A nanobody against a Bacillaceae alanine--tRNA ligase-related protein

The target is an alanine--tRNA ligase-related protein from Bacillaceae, possibly a single domain of it, and the binder is a nanobody (VHH).

Target sequence: MSTKELYAENSYIKECEAQIVSVKERFVVFDQTIFYPGGGGQPCDQGTIKQGDEIYEVVNVKKIDGEIVYELDRSLQHLQQAVIMHINWSWRF

Starting nanobody: QVQLQESGGGLVQPGGSLRLSCAASGDFFDINNVGWYRQAPGHQRELVAVKFSGGAALYTESVKGRFTISRDNARKMVYLQMNSLKPEDTAVYYCNADSADSLFYNSDEDDYWGQGTQVTVSS

A model of the two together, with the target as the first chain:
């Protein structure tokens, strides 16, 4: 099941809840995303992933072989919990 | 409950190629992510490549452009094509897979690992 690309439906969403679909080390795939991925010379959106008191910086978001993959500054601590995504910066805003 | 068995390692000269295979067997299905790690003597095991179930392939920097991970879901096979091999690629290579249930069980204990296959790149 591919990640639902909320930015394509509503460009102004700055925060959402998402479920973790897949994780390998600091790389994460979610069930949905509000972050525009980088590519073609454009930067990805910037912001954070939160779980309770844990805050993770989004280092990169890329669409690779059709799948959107997040790179975080460190590995998620709680793989069974939903996250809150929050955009701090986008070229769209 | 899932068993992984690597094959295809061996001795090769610098610049050569090898294709590693990993066969999955046992009570599985819903294998989620697959990957390859390697461990050289005196070093920690490192991620070489991962293929997410949605299709994304990621590689450690030292192998980008030289190695390609692929999978055949119907045959439950994972492959690592290794081209332009260098002496620093010498290591034991391990196949790795997550189950679809890994998030439910705090995934690091639920990963499946092969026994490893030796790759030696030497003149």

The site consists mainly of strands, covering target Val21 to Lys24, Phe27, Val29, Lys62, Ile64, Glu67 and Val69, with loop residues Glu25, Asp65 and Gln80 around them. Numbering is sequential along each chain and follows no antibody scheme. All structures and effects on binding here are computed, not measured, and may be mistaken.

In the starting design, the binder's CDR2 loop lays Phe52 across the strands and hydrogen-bonds to target Glu67 through the backbone of Gly54, Gly55 and Ala56. In CDR1, Asn32 and Asn33 bond to target Ser22, while CDR3 meets target Lys24 with Asn96 and Asp98. Each change below is made in the binder and judged against the best design so far.

Asp101Arg+Phe104Tyr, both in CDR3, is expected to help. Position 101 has no lasting contact with the target as either residue, and Tyr104 keeps the backbone hydrogen bond that Phe104 makes to target Gln80. Elsewhere, binder Phe52 loses touch with target Val69. These contacts do not explain the gain, and this variant alone cannot divide the credit. Both changes are carried forward.

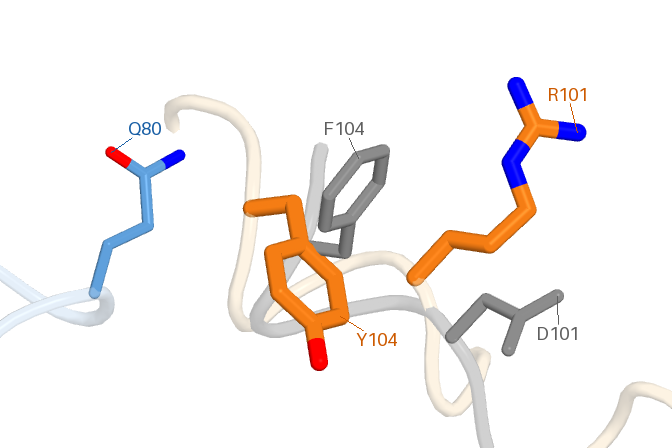
Asp101Arg+Phe104Tyr with target Gln80, with old side chains in gray, new ones in orange and target residues in blue. These views use one predicted model apiece and draw its polar contacts as dashes; some don't hold up in repeat predictions, and the text doesn't count them.

Ala56Leu is predicted to be deleterious. The CDR2 alanine rests against target Ile64 and Glu67 while its backbone bonds to Glu67. With leucine, the nanobody cannot be placed reliably on the target. A likely reading is that a methyl group suits this spot and a bulkier group disturbs the loop's fit.

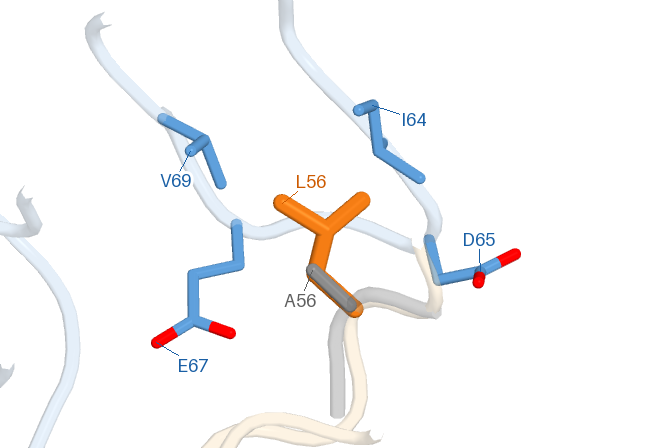
Ala56Leu laid onto the earlier design's pose, with target Ile64, Asp65, Glu67 and Val69.

Ala57Ile+Leu103Phe comes out far behind in the prediction. Ala57, in CDR2, makes a backbone hydrogen bond to target Asp65, and Leu103, in CDR3, only grazes target Ile20, Val21, Val23, Leu79 and Gln80. The variant has no dependable binding position. Both changes add bulk, and either or both could be responsible.

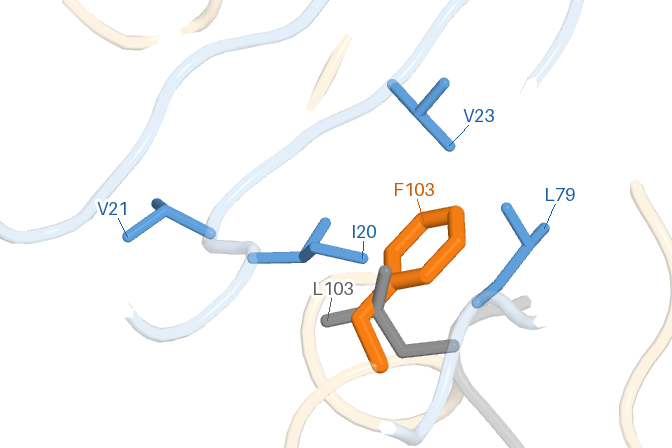
Leu103Phe with target Ile20, Val21, Val23 and Leu79.

Asn32Tyr is predicted to be neutral and is not kept. The CDR1 asparagine's hydrogen bond to target Ser22 disappears, and tyrosine finds no regular partner. Binder Asn33 also loses a bond to the target's Val23 backbone, and framework Tyr37 lets go of target Glu25. That the outcome holds despite these losses suggests Asn32 is not an essential anchor.

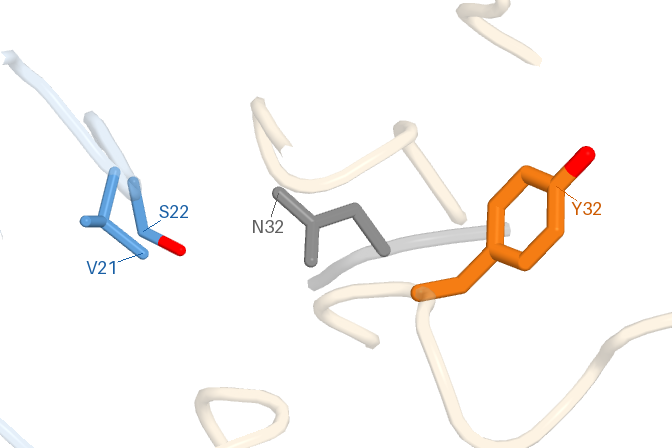
Asn32Tyr with target Val21 and Ser22.

With Asp98Glu, the nanobody is expected to be a stronger binder. The CDR3 aspartate forms a salt bridge with target Lys24. Glutamate, one methylene longer, instead hydrogen-bonds to target Ser22 and the Val23 backbone, and lies against Val23.

Its neighbours adjust too. Binder Asn33 gains a bond to target Lys24, and Asn32 trades its Ser22 bond for one to the Val21 backbone while resting against Ser22. Binder Ala57 loses its bond to target Asp65. The extra reach seems to allow a better network along the strand, outweighing the lost salt bridge. Glu98 joins the best design so far.

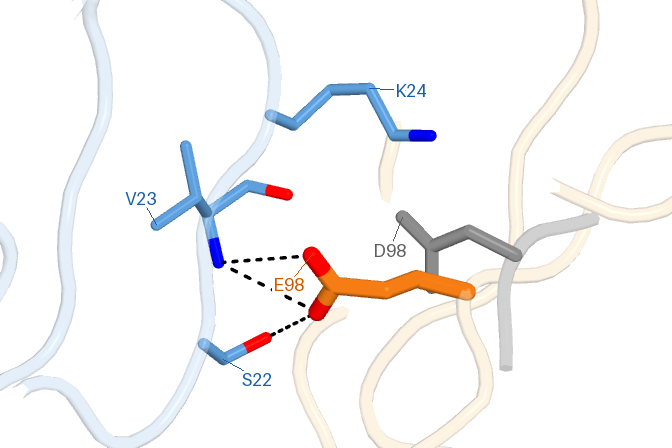
Asp98Glu with target Ser22, Val23 and Lys24.

Asn96Tyr is expected to hurt badly. Asn96, in CDR3, hydrogen-bonds to target Lys24, and with tyrosine the complex no longer takes a credible shape. A compact amide can accept a bond from lysine in little space, whereas a ring probably crowds the other binder residues gathered there.

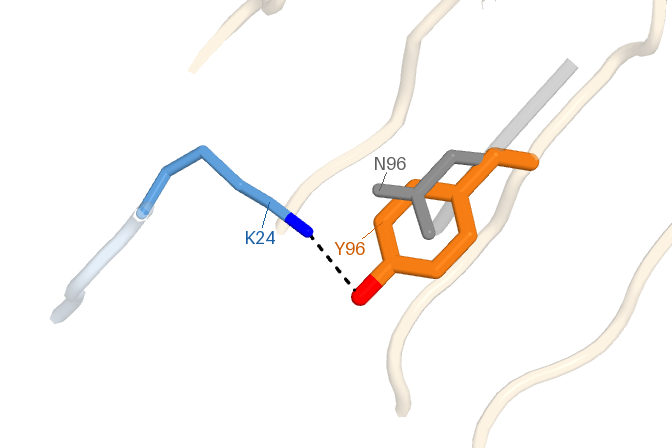
Asn96Tyr with target Lys24.

Ala57Pro is predicted to be strongly deleterious. By this stage Ala57 only brushes target Ile64, yet the proline variant has no trustworthy placement. So slight a contact cannot account for the loss. Proline restricts the backbone and removes its amide hydrogen, which may distort the adjoining stretch of CDR2 that holds target Glu67.

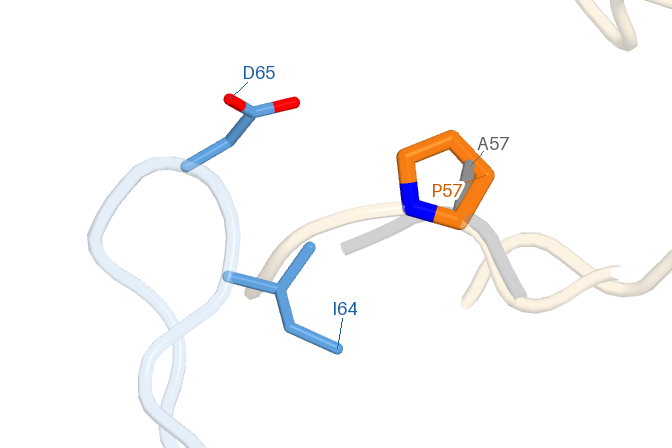
Ala57Pro laid onto the earlier design's pose, with target Ile64 and Asp65.

Gly54Ser falls far behind in the prediction. Gly54 bonds to target Glu67 through its backbone, and with serine the docking becomes uncertain. Serine could in principle make the same bond, but glycine can adopt backbone angles that other residues resist. This CDR2 turn may need that freedom, or simply the absence of a side chain.

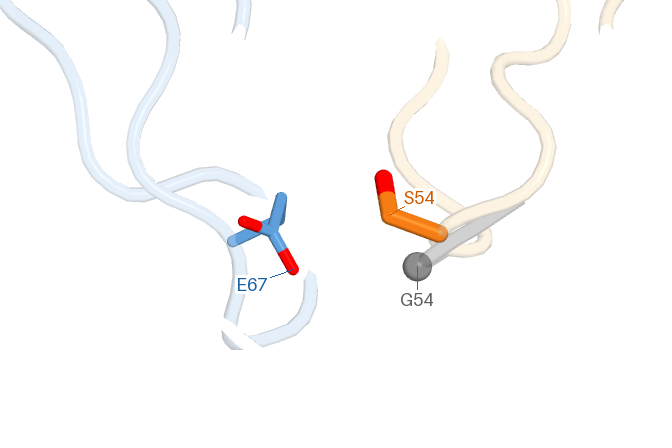
Gly54Ser with target Glu67.

Ala56Ser is expected to give a much weaker binder. Alanine's contacts with target Ile64 and Glu67 give way to a complex that cannot be modelled with confidence. Serine is barely larger, so bulk is unlikely to be the whole story, and its hydroxyl may be poorly suited to the nonpolar Ile64. Together with the leucine result, this suggests the position needs to be both small and nonpolar.

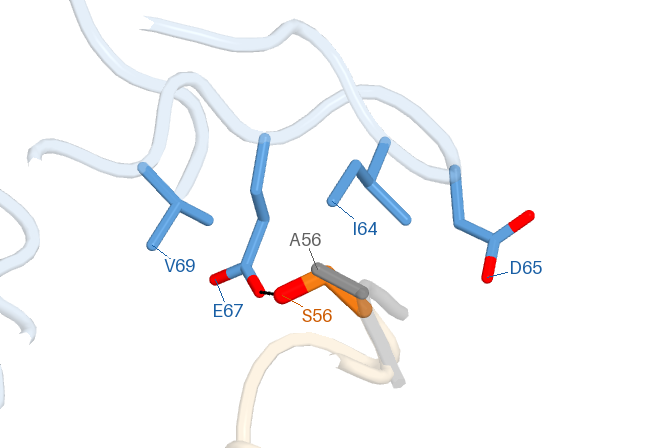
Ala56Ser with target Ile64, Asp65, Glu67 and Val69.

For Phe52Trp, the predicted effect is severely deleterious. Phe52 sits in the middle of the site, against target Ser22, Lys24, Phe27, Val29 and Val69. With tryptophan, no convincing arrangement emerges. This largely nonpolar patch suits an aromatic ring, but the larger indole probably cannot fit without displacing the contacts around it.

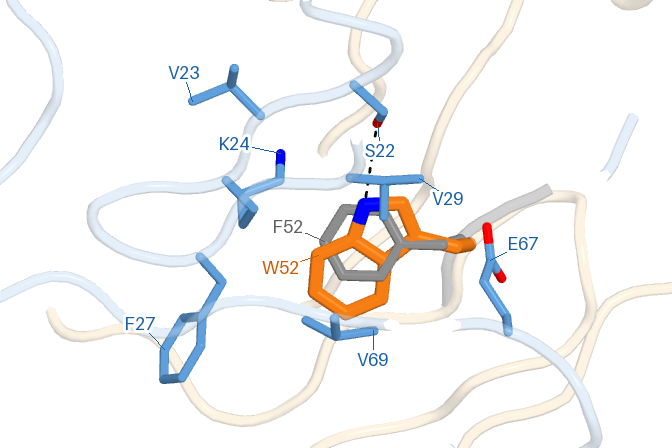
Phe52Trp with target Ser22, Val23, Lys24, Phe27, Val29, Glu67 and Val69.

Gly54Tyr is expected to hurt greatly. As with serine, the binder's position becomes unreliable, and the glycine's backbone bond to target Glu67 can no longer be counted on. When a small side chain and a large one fare equally poorly, the simplest inference is that the turn depends on glycine itself.

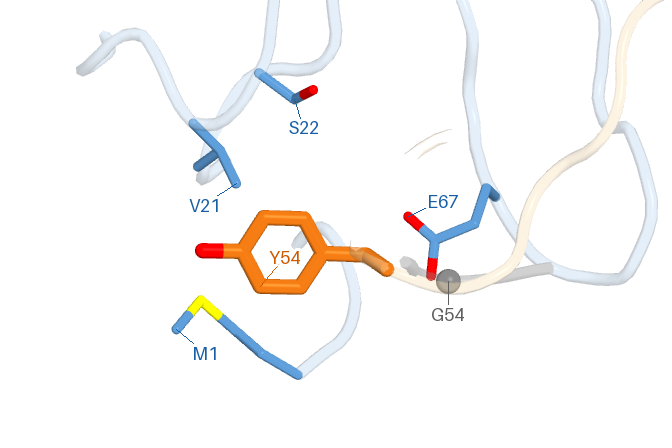
Gly54Tyr with target Met1, Val21, Ser22 and Glu67.

Gly55Leu also comes out far behind in the prediction. Gly55 is another backbone partner of target Glu67, and the leucine variant does not settle into a clear complex. The side chain may strain the turn or obstruct its close approach to the glutamate.

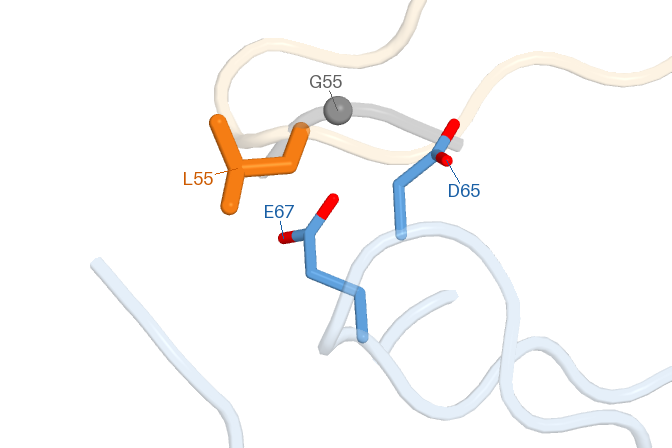
Gly55Leu with target Asp65 and Glu67.

Asn33Asp is predicted to be highly deleterious. Asn33, in CDR1, hydrogen-bonds to target Ser22, Lys24 and the Val23 backbone, while aspartate keeps only the Ser22 bond. Framework Tyr37 and Leu47 lose contact with target Lys24. Binder Glu98 gains a salt bridge to that lysine, and Asn32 swaps its snug contact with Ser22 for a hydrogen bond, but these evidently do not compensate.

An acid near a lysine might look attractive. However, asparagine can both donate and accept hydrogen bonds, whereas charged aspartate only accepts. Losing the donor and adding a charge near Glu98 plausibly upsets the network.

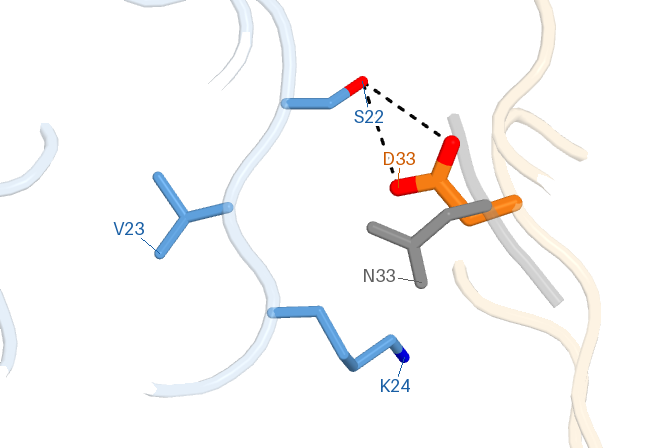
Asn33Asp with target Ser22, Val23 and Lys24.

Tyr104Phe leaves the prediction essentially unchanged, so Tyr104 stays. Either ring makes only glancing contact with target Gln80. Because this undoes half of the first variant, it suggests that Asp101Arg supplied that earlier gain, although the comparison now includes Glu98.

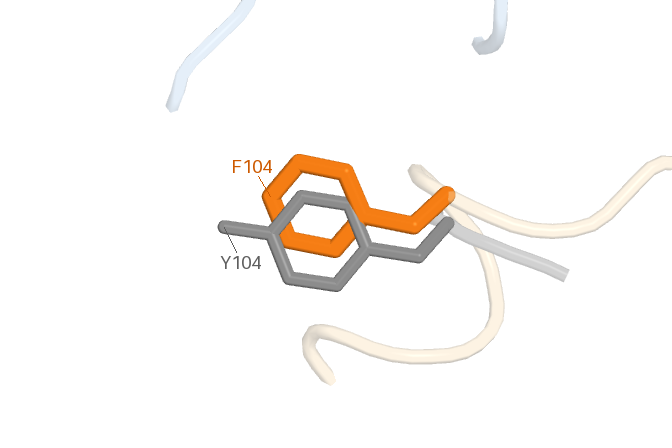
Tyr104Phe, with no target residue close enough to be drawn.

Ala56Leu, tried again with Glu98 present, is expected to be a far weaker binder. Once more, alanine's fit against target Ile64 and Glu67 is replaced by an uncertain placement. The repeat supports the idea that there is little spare room here.

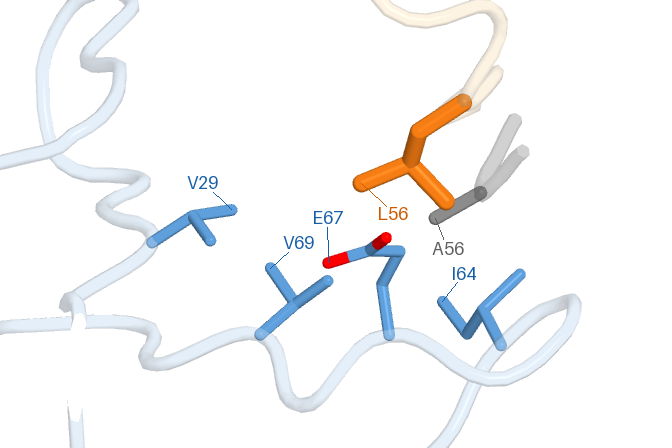
Ala56Leu with target Val29, Ile64, Glu67 and Val69.

Asp30Ser is predicted to be beneficial and is kept. Neither residue at this CDR1 position contacts the target consistently, and the only difference at the interface is that binder Asn32 stops resting against target Ser22. The contacts offer no explanation. Like Asp101Arg, the change removes a negative charge, which might suit a site bearing several acids, but that is conjecture.

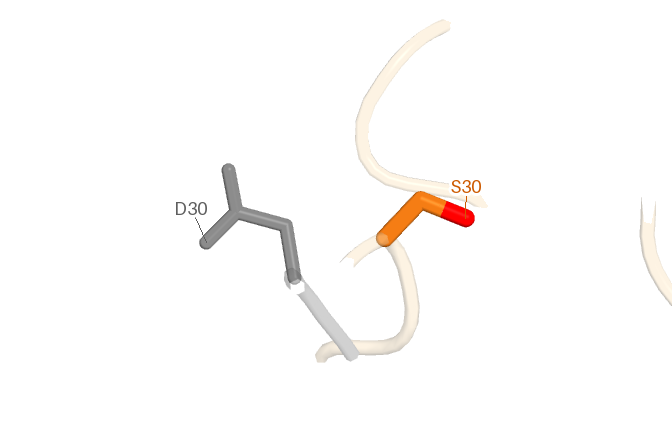
Asp30Ser, with no target residue near enough to be shown.

The best design overall carries Asp30Ser+Asp98Glu+Asp101Arg+Phe104Tyr. It comes out far ahead of the starting nanobody in the prediction, with moderate confidence in its modelled interface.

Final nanobody: QVQLQESGGGLVQPGGSLRLSCAASGDFFSINNVGWYRQAPGHQRELVAVKFSGGAALYTESVKGRFTISRDNARKMVYLQMNSLKPEDTAVYYCNAESARSLYYNSDEDDYWGQGTQVTVSS

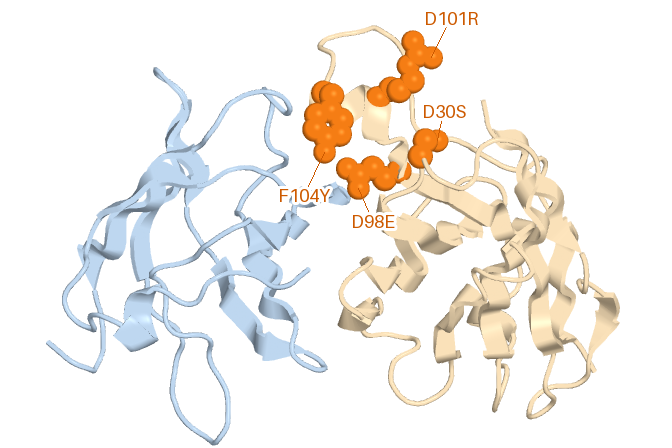
The whole final complex, with the target in pale blue, the binder in pale orange and side chains that differ from the start as orange spheres.

Against this target, the predictions favor a closely fitted CDR2. That means phenylalanine at binder position 52 over target Phe27, Val29 and Val69, glycines at 54 and 55 presenting their backbone to target Glu67, and alanine at 56 against target Ile64. Binder Leu58 extends this nonpolar contact, though it is never varied.

Along target Ser22 to Lys24, they favor polar side chains of the right length: asparagine at binder positions 33 and 96, and glutamate at 98. In the final model, binder Tyr37, Leu47 and Val50 also flank target Lys24 and binder Asp111 forms a salt bridge with it, while binder Lys64 lies near the like-charged target Lys62. None of these positions is tested.

The changes to avoid, on these predictions, are larger side chains at 52 and 54 to 56, even serine at 54 or 56, proline at 57, tyrosine at 96, aspartate at 33, and Ile57 paired with Phe103. Positions 32 and 104 tolerate the swaps tried. Outside the direct contacts, serine is favored over aspartate at 30, and probably arginine over aspartate at 101.